# Shaping a minibinder against a Lentisphaera nucleoside phosphorylase domain

The site posed a problem of mixed chemistry. Exposed aromatic and aliphatic side chains lay among lysines and glutamates, so a binder had to cover nonpolar surface while accommodating charges of both signs. The target was a nucleoside phosphorylase domain-containing protein from Lentisphaera, and the binder was a helical minibinder of 67 residues. All structures and outcomes here were computed, and real binding may differ from these predictions.

Target sequence: MIALVFATEFELGVRNFEWEVFEGLKFTKLNDELCIIITGAGVAKTALSLVKLEKFRSLYKSIHFINIGIAGSLKNSDASQVYMPGSFVFNTFSLVESPSQGFVDSCYPQIDLYEGPCLATSAVPVWDEANHNHLRGLGAELVDMEAYLFANWAKECEQEFYFIKLISDQASEESKESFKSGAIRAIESISKGIESLEALISSSKEVDLTSIKKCFRVDP

Starting binder: MTIEEYKEKLKEAAEAQDIDKMDEVVDELAEEYPEEAFDVIDEAFENAEGEVKKMYRSGLALLAGSH

Backbone model:
Amino acid sequence: MIALVFATEFELGVRNFEWEVFEGLKFTKLNDELCIIITGAGVAKTALSLVKLEKFRSLYKSIHFINIGIAGSLKNSDASQVYMPGSFVFNTFSLVESPSQGFVDSCYPQIDLYEGPCLATSAVPVWDEANHNHLRGLGAELVDMEAYLFANWAKECEQEFYFIKLISDQASEESKESFKSGAIRAIESISKGIESLEALISSSKEVDLTSIKKCFRVDP
Amino acid sequence: MTIEEYKEKLKEAAEAQDIDKMDEVVDELAEEYPEEAFDVIDEAFENAEGEVKKMYRSGLALLAGSH
């Protein structure tokens, strides 16, 4: 089973799906080998979803999760590029200097799963220069609101969990005004990737990570 | 306005394909009901089809970027 994990349904595009619920987890099966799961946006909903993902994966002998979604770029990356993060940090940035910051940082260790860019997860959207520069200082190239939690759970549970992120914005006040058009462009690319993967699985006996990367146009 | 009145205005804007009106209603809803706004529009998006569904997607993208 390949399970595509999305924070929100609107990131799938405008295709209508027949949604089901398993132990509070919203999902749809596109075929016997492919499903889509909606976990909710942001840290809190993602954290609650991990218990539900544990129950869901127990239904299958073999399951691969792929978190797909939009992200901000911290490096002014080409908005047409598609990334697979391989390491993950959490945004512990404080606007006020705190003597506890070293302890807070230690509560959120870097998670290393694969080769690929570093992604930061933030509880709030990142637009301000101070937050942006802090995350770049941690080595992050991308920023989202969910992936760190999936990555940490995947490491703890020894679960194969991949990440595909499309650029919606440059994580800056200037790019905030163009977020809507950037997000819609990314969503349309995601929708095409899902259709390509669905077609590939229907026409092929075995689907590997290289084939999945091609469906979503992941950069080499 | 109430959430039900906002839902009706969102529907009117979506059916009319009036992007400027959609943006206005989304911003007003988000300002008055910041905790409910996303779920209200997402429910309408989920139940919509075709060009109307694209209008609600546009509204959700606006909300995610500006609020």

On the target, the site ran from T8, E9 and F10 through a loop carrying G13, V14 and N16, with K26 on a strand. F179, K180 and I184 formed a helical face. The binder met these with helices 2, 3 and 4. Every mutation was made in the incumbent, the best binder up to that point.

## Around target F10 and K180

The first design combined F38N, L60Y and A61I. Binder F38 had rested against target T8 and F10, L60 against F10, and A61 against K180. It scored far below the starting binder. No reliable pose emerged, so removing one aromatic ring could not be separated from adding bulk at the other positions.

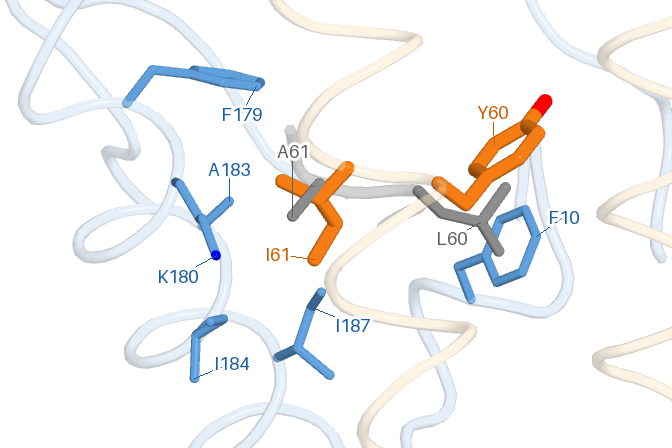
Binder A61I and L60Y near target F10, F179, K180 and I184, with old side chains gray, new ones orange and target residues blue. Only one of the repeated predictions is pictured each time, with dashes for its possible hydrogen bonds; the discussion ignores those that don't recur across predictions.

Next came I19E, D42M and E49S. Binder I19 had grazed target K180, D42 had no consistent partner, and E49 had brushed N16. The modelled interface improved, and this design became the incumbent. E19 formed a salt bridge with target K180, M42 lay against T8 and F10, and S49 remained peripheral. Binder R57 and A61 also reached F10 as F38 left it, and the A48 backbone hydrogen-bonded to target N16. Both the charge pair and the methionine's nonpolar cover were plausible contributors.

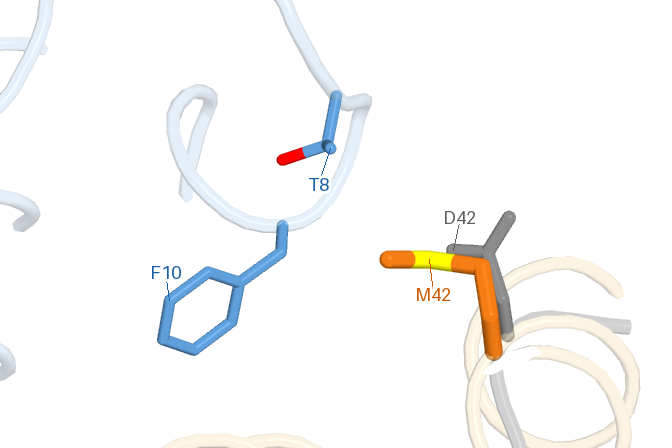
Binder D42M beside target T8 and F10.

E24S, S58Y and L62F followed. Binder E24 had made no lasting target contact, S58 had hydrogen-bonded to target K180, and L62 had only skimmed that lysine. The predicted loss was large. Y58 kept the hydrogen bond and leaned on K180, while S24 and F62 added little. Binder E19 lost its salt bridge and F38 left target T8, which may have contributed, but the contacts did not explain so steep a fall.

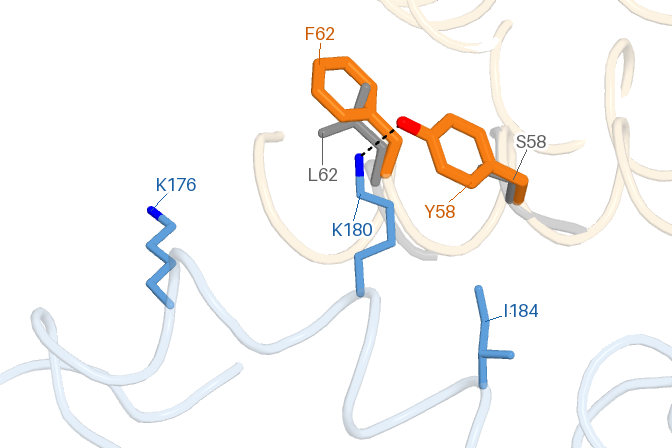
Binder S58Y and L62F with target K176, K180 and I184.

## Target E9, the N16 loop and the helical face

Another design carried E46A, A48P and A64Y. Binder E46 had bridged to target K26 while sitting against the like-charged E9. The A48 backbone had bonded to target N16, and A64 had touched F179. This combination ranked far worse, and the model could not place it with confidence. Proline restricts the backbone and tyrosine needs much more room than alanine, so either might have disturbed the fit.

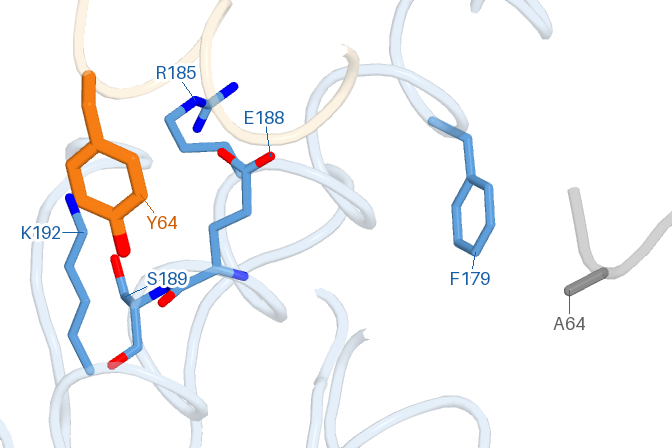
Binder A64Y, overlaid on the earlier pose, near target F179, R185 and E188.

F45M, E46Q and S66T were tried together. Binder F45 had covered target E9 and F10, E46 had met E9 and K26, and S66 had just reached K176. The modelled interface deteriorated sharply. M45 merely grazed target G13, Q46 exchanged the K26 salt bridge for a hydrogen bond to E9, and T66 had no regular partner. Binder A48 also lost its bond to N16. Removing the broad ring from target F10 seemed a likely cost, although it was not isolated.

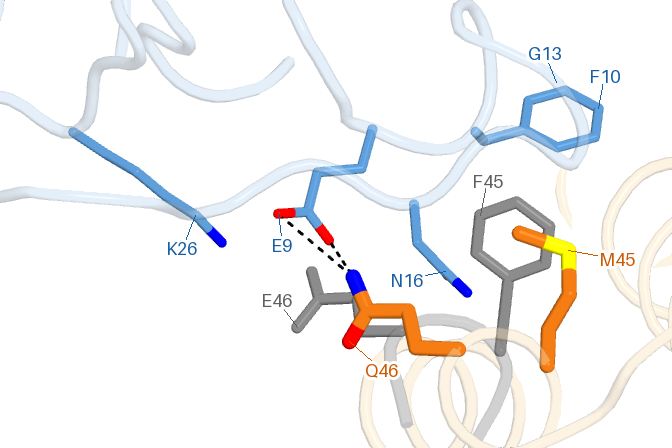
Binder E46Q and F45M among target E9, F10, G13 and K26.

M42F, A48G and K54E altered the binder residues that had met target T8 and F10, N16, and V14, respectively. The result was computed to be strongly unfavorable. With no dependable pose, the cause stayed open, since the design had at once stiffened a side chain, loosened a loop and reversed a charge.

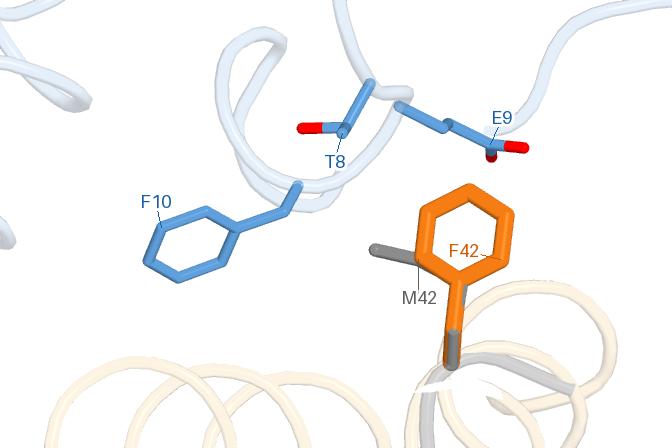
Binder M42F, overlaid on the earlier pose, beside target T8, E9 and F10.

The next set was K53L, S58D and L62Y. Binder K53 had paired with target E9, lain along V14 and N16, and hydrogen-bonded to N16. S58 and L62 had both faced target K180. It scored far below the incumbent. L53 retained only V14, D58 sat against K180 and I184 without a salt bridge, and Y62 touched K180. Binder M42 also left F10, and A48 lost its bond to N16. Leucine could mimic lysine's carbon stem but not its polar tip, which probably mattered beside this loop.

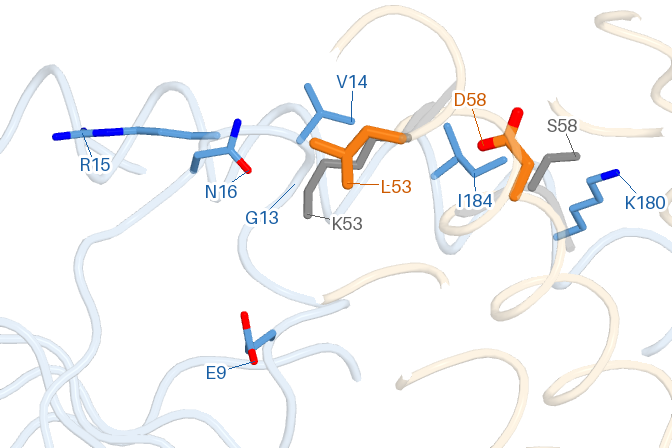
Binder K53L and S58D with target E9, V14, N16, K180 and I184.

## Binder helix 4 and its neighbors

R57M was then combined with S58Y and L62F. Binder R57 had lain across target F10 and V14 and formed a salt bridge with E188, while S58 and L62 still faced K180. This design ranked better and became the incumbent. M57 covered target F10, G13 and V14, Y58 settled on I184, and F62 met K180, with the binder's E19 salt bridge intact. The same aromatic pair had fared badly alongside E24S and R57, so its value apparently depended on context. An uncharged methionine may have suited the nonpolar patch enough to outweigh the lost E188 pairing.

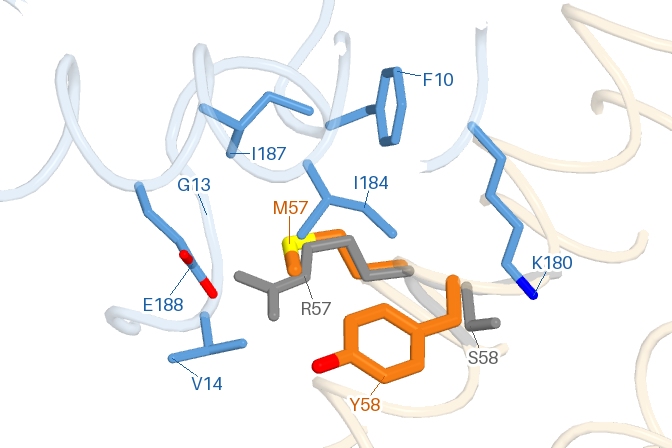
Binder R57M and S58Y with target F10, G13, V14, I184 and E188.

Y58M, A61Y and F62S came next. Binder Y58 had contacted target I184, A61 had nestled among F10, K180 and I184, and F62 had rested on K180. A large predicted loss followed. M58 kept I184, S62 hydrogen-bonded to K180, and Y61 reached further, to target F179, A183 and I187. However, binder E19 lost K180 and M57 lost F10. The tyrosine may have wedged into a space better suited to alanine, making contacts at its neighbors' expense.

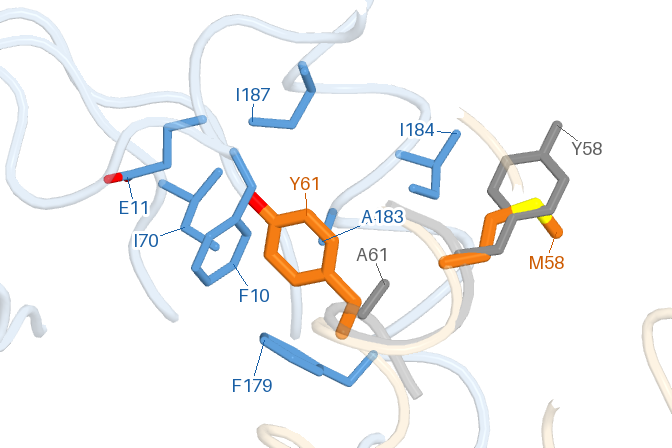
Binder A61Y and Y58M near target F10, F179, A183, I184 and I187.

K53I, Y58F and L60E changed the binder's contacts with target E9, V14 and N16, with I184, and with F10, respectively. The design ranked far worse and yielded no trustworthy pose. Losing the lysine's polar tip and placing a carboxylate beside target F10 were both plausible liabilities.

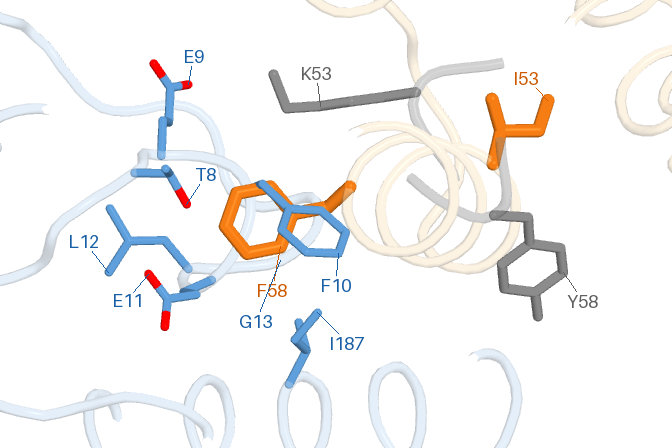
Binder Y58F and K53I, overlaid on the earlier pose, with target E9, F10, G13 and I187.

The following design held F45T, S49T and F62H. Binder F45 had spanned target E9, F10 and G13, S49 had brushed N16, and F62 had lain against K180. Again the modelled interface deteriorated greatly. T45 made no sustained contact, T49 and H62 touched their partners only lightly, and binder M57 slipped off target F10. As with methionine earlier, replacing F45 uncovered the F10 region, suggesting that the ring was hard to substitute.

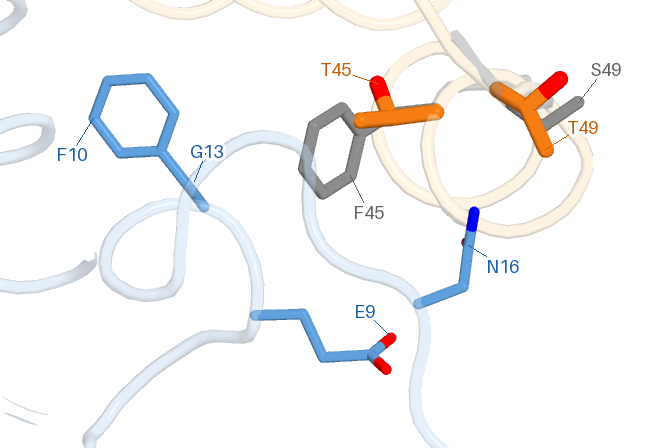
Binder F45T and S49T near target E9, F10, G13 and N16.

M57K was tested alone, at the binder residue covering target F10, G13 and V14. It was computed to be strongly unfavorable. K57 still reached F10 and V14, but lost G13 and formed no salt bridge with target E188. The likely penalty was an unpaired charge on nonpolar surface, whereas the original arginine had at least found a partner.

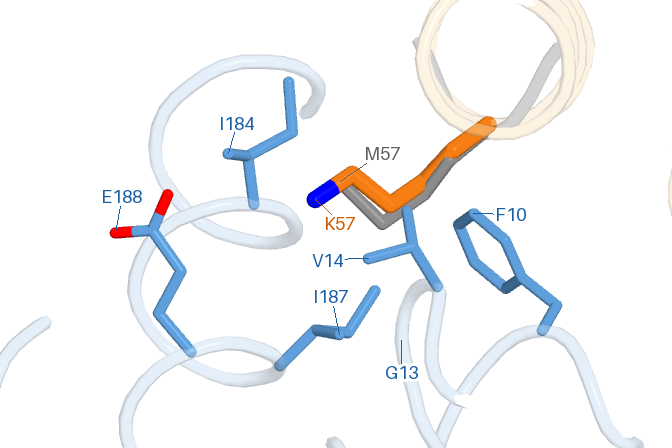
Binder M57K with target F10, G13, V14 and E188.

A64M, also a single mutation, lengthened a binder side chain that had touched only target F179. It brought a predicted gain and was carried forward into the incumbent. M64 contacted both F179 and F10. Its flexible, nonpolar chain probably filled space between the target's rings that alanine could not reach.

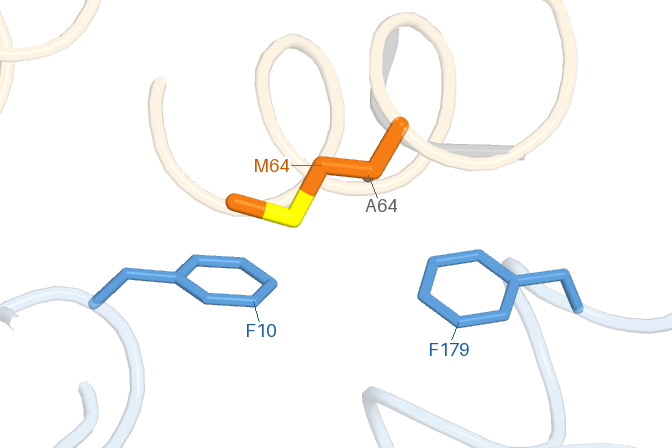
Binder A64M with target F10 and F179.

## Across the interface and along its rim

F38E, K53F and M64A were applied together. Binder F38 had by then only grazed target T8, K53 had engaged V14 and N16, and M64 had linked F10 with F179. The design scored far below the incumbent, with its placement unresolved. It undid the favorable methionine and removed the lysine's hydrogen-bonding group, though the share of each mutation was unknown.

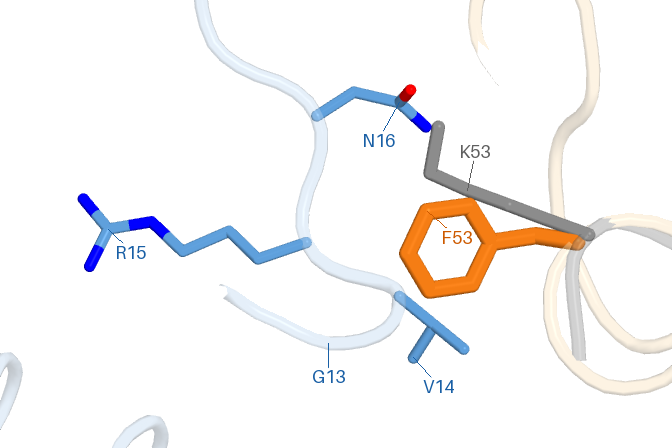
Binder K53F, overlaid on the earlier pose, beside target G13, V14, R15 and N16.

Then came D23E, A48L and Y58N. Binder D23 had formed a salt bridge with target K180, A48 had skimmed N16, and Y58 had covered K180 and I184. The predicted loss was severe, and no convincing pose was found. Asparagine would offer I184 little nonpolar cover, and a longer acid might misalign the salt bridge, but neither idea could be checked.

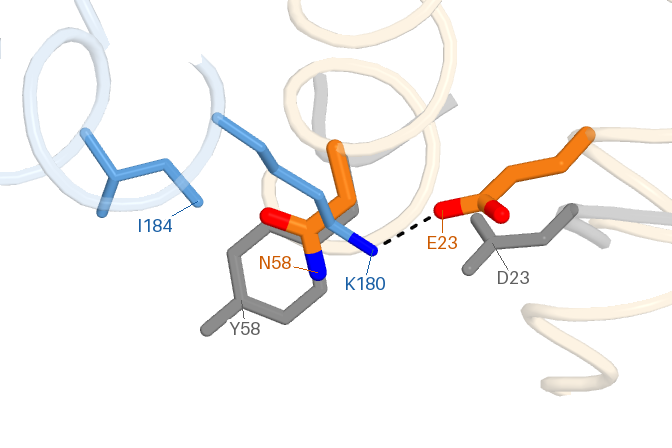
Binder Y58N and D23E with target K180 and I184.

D39H, F62V and H67Y concerned the rim. Binder D39 and H67 had lacked stable partners, and F62 had only brushed target K180 in this incumbent. The design ranked worse. H39 grazed target K45, Y67 grazed P125, W127 and K176, and V62 met K180. These mostly light contacts apparently failed to offset the loss of the binder's E19 salt bridge and of M42's contact with target F10.

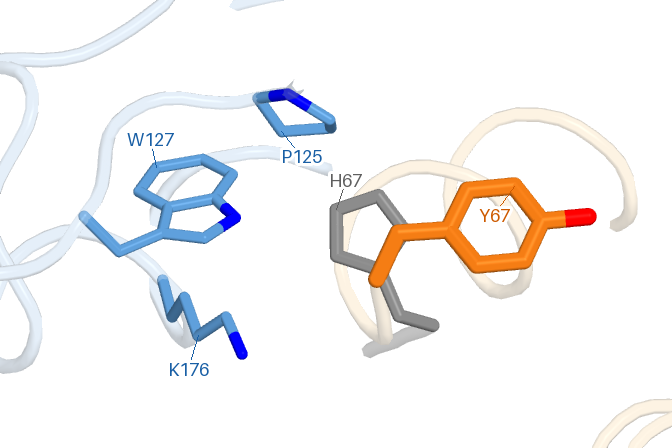
Binder H67Y near target P125, W127 and K176.

A48E, Y58R and F62M followed. Binder A48 had lightly met target N16, Y58 had covered K180 and I184, and F62 had skimmed K180. The modelled interface deteriorated. The E48 backbone bonded to N16, R58 kept the tyrosine's partners, and M62 touched K180. Binder K54 gained a salt bridge to target E188, but E19 lost its own and M57 left V14. A positive arginine beside target K180 may have disturbed that lysine's pairing.

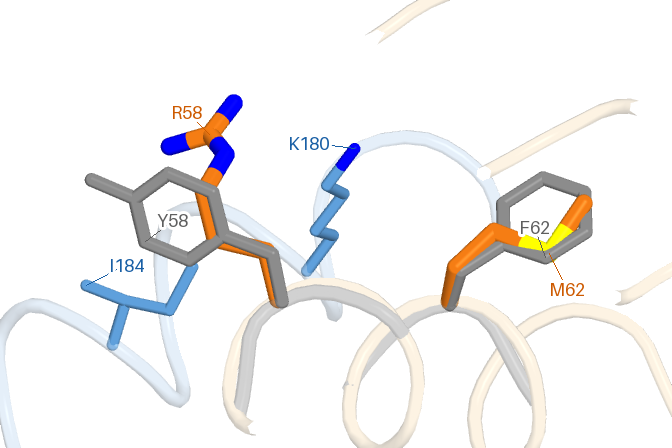
Binder Y58R and F62M with target K180 and I184.

E46N alone neutralized the binder glutamate that had paired with target K26 while lying close to E9. It ranked about level with the incumbent, which was retained. N46 hydrogen-bonded to E9 but gave up the salt bridge, and binder M42 lost target T8. Relief of repulsion probably balanced those losses.

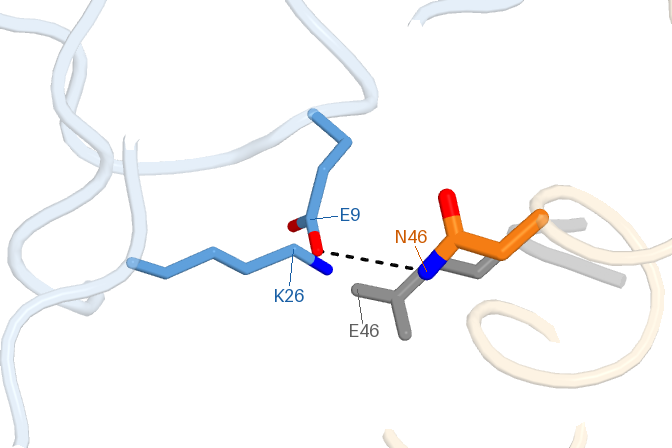
Binder E46N with target E9 and K26.

## What the target wants from a binder

The best design carried I19E, D42M, E49S, R57M, S58Y, L62F and A64M. It ranked far better than the start, with a confidently predicted interface.

Final binder: MTIEEYKEKLKEAAEAQDEDKMDEVVDELAEEYPEEAFDVIMEAFENASGEVKKMYMYGLAFLMGSH

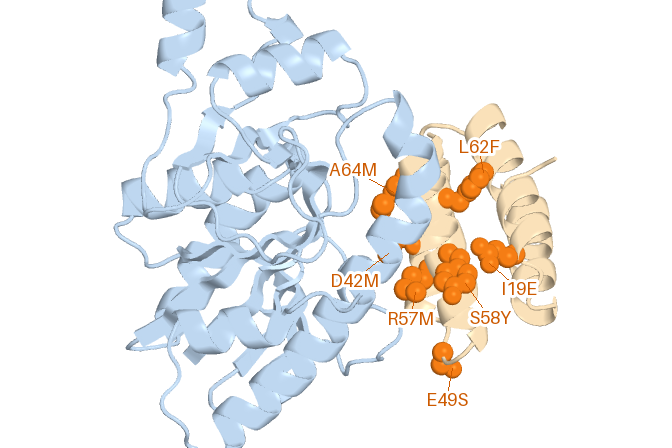
The final complex, with the target pale blue, the binder pale orange and side chains that differ from the start as orange spheres.

The predictions favored nonpolar cover around target F10, supplied by binder M42, F45, M57, L60, A61 and M64. The firmest evidence was for methionine at 57, which also met target G13 and V14, and at 64, which also met F179. Grouped mutations suggested keeping an aromatic ring at 45 and a small side chain at 61.

Around that center, the predictions favored binder acids at 19 and 23 for target K180, and K53 for V14 and N16. Tyrosine at 58 suited target I184 when M57 was present. Binder position 46 accepted either glutamate or asparagine.

They disfavored an unpaired charge at binder position 57 and, less certainly, nonpolar replacements for K53, bulk at 61, and added contacts that came at the cost of the K180 salt bridge or the cover on target F10.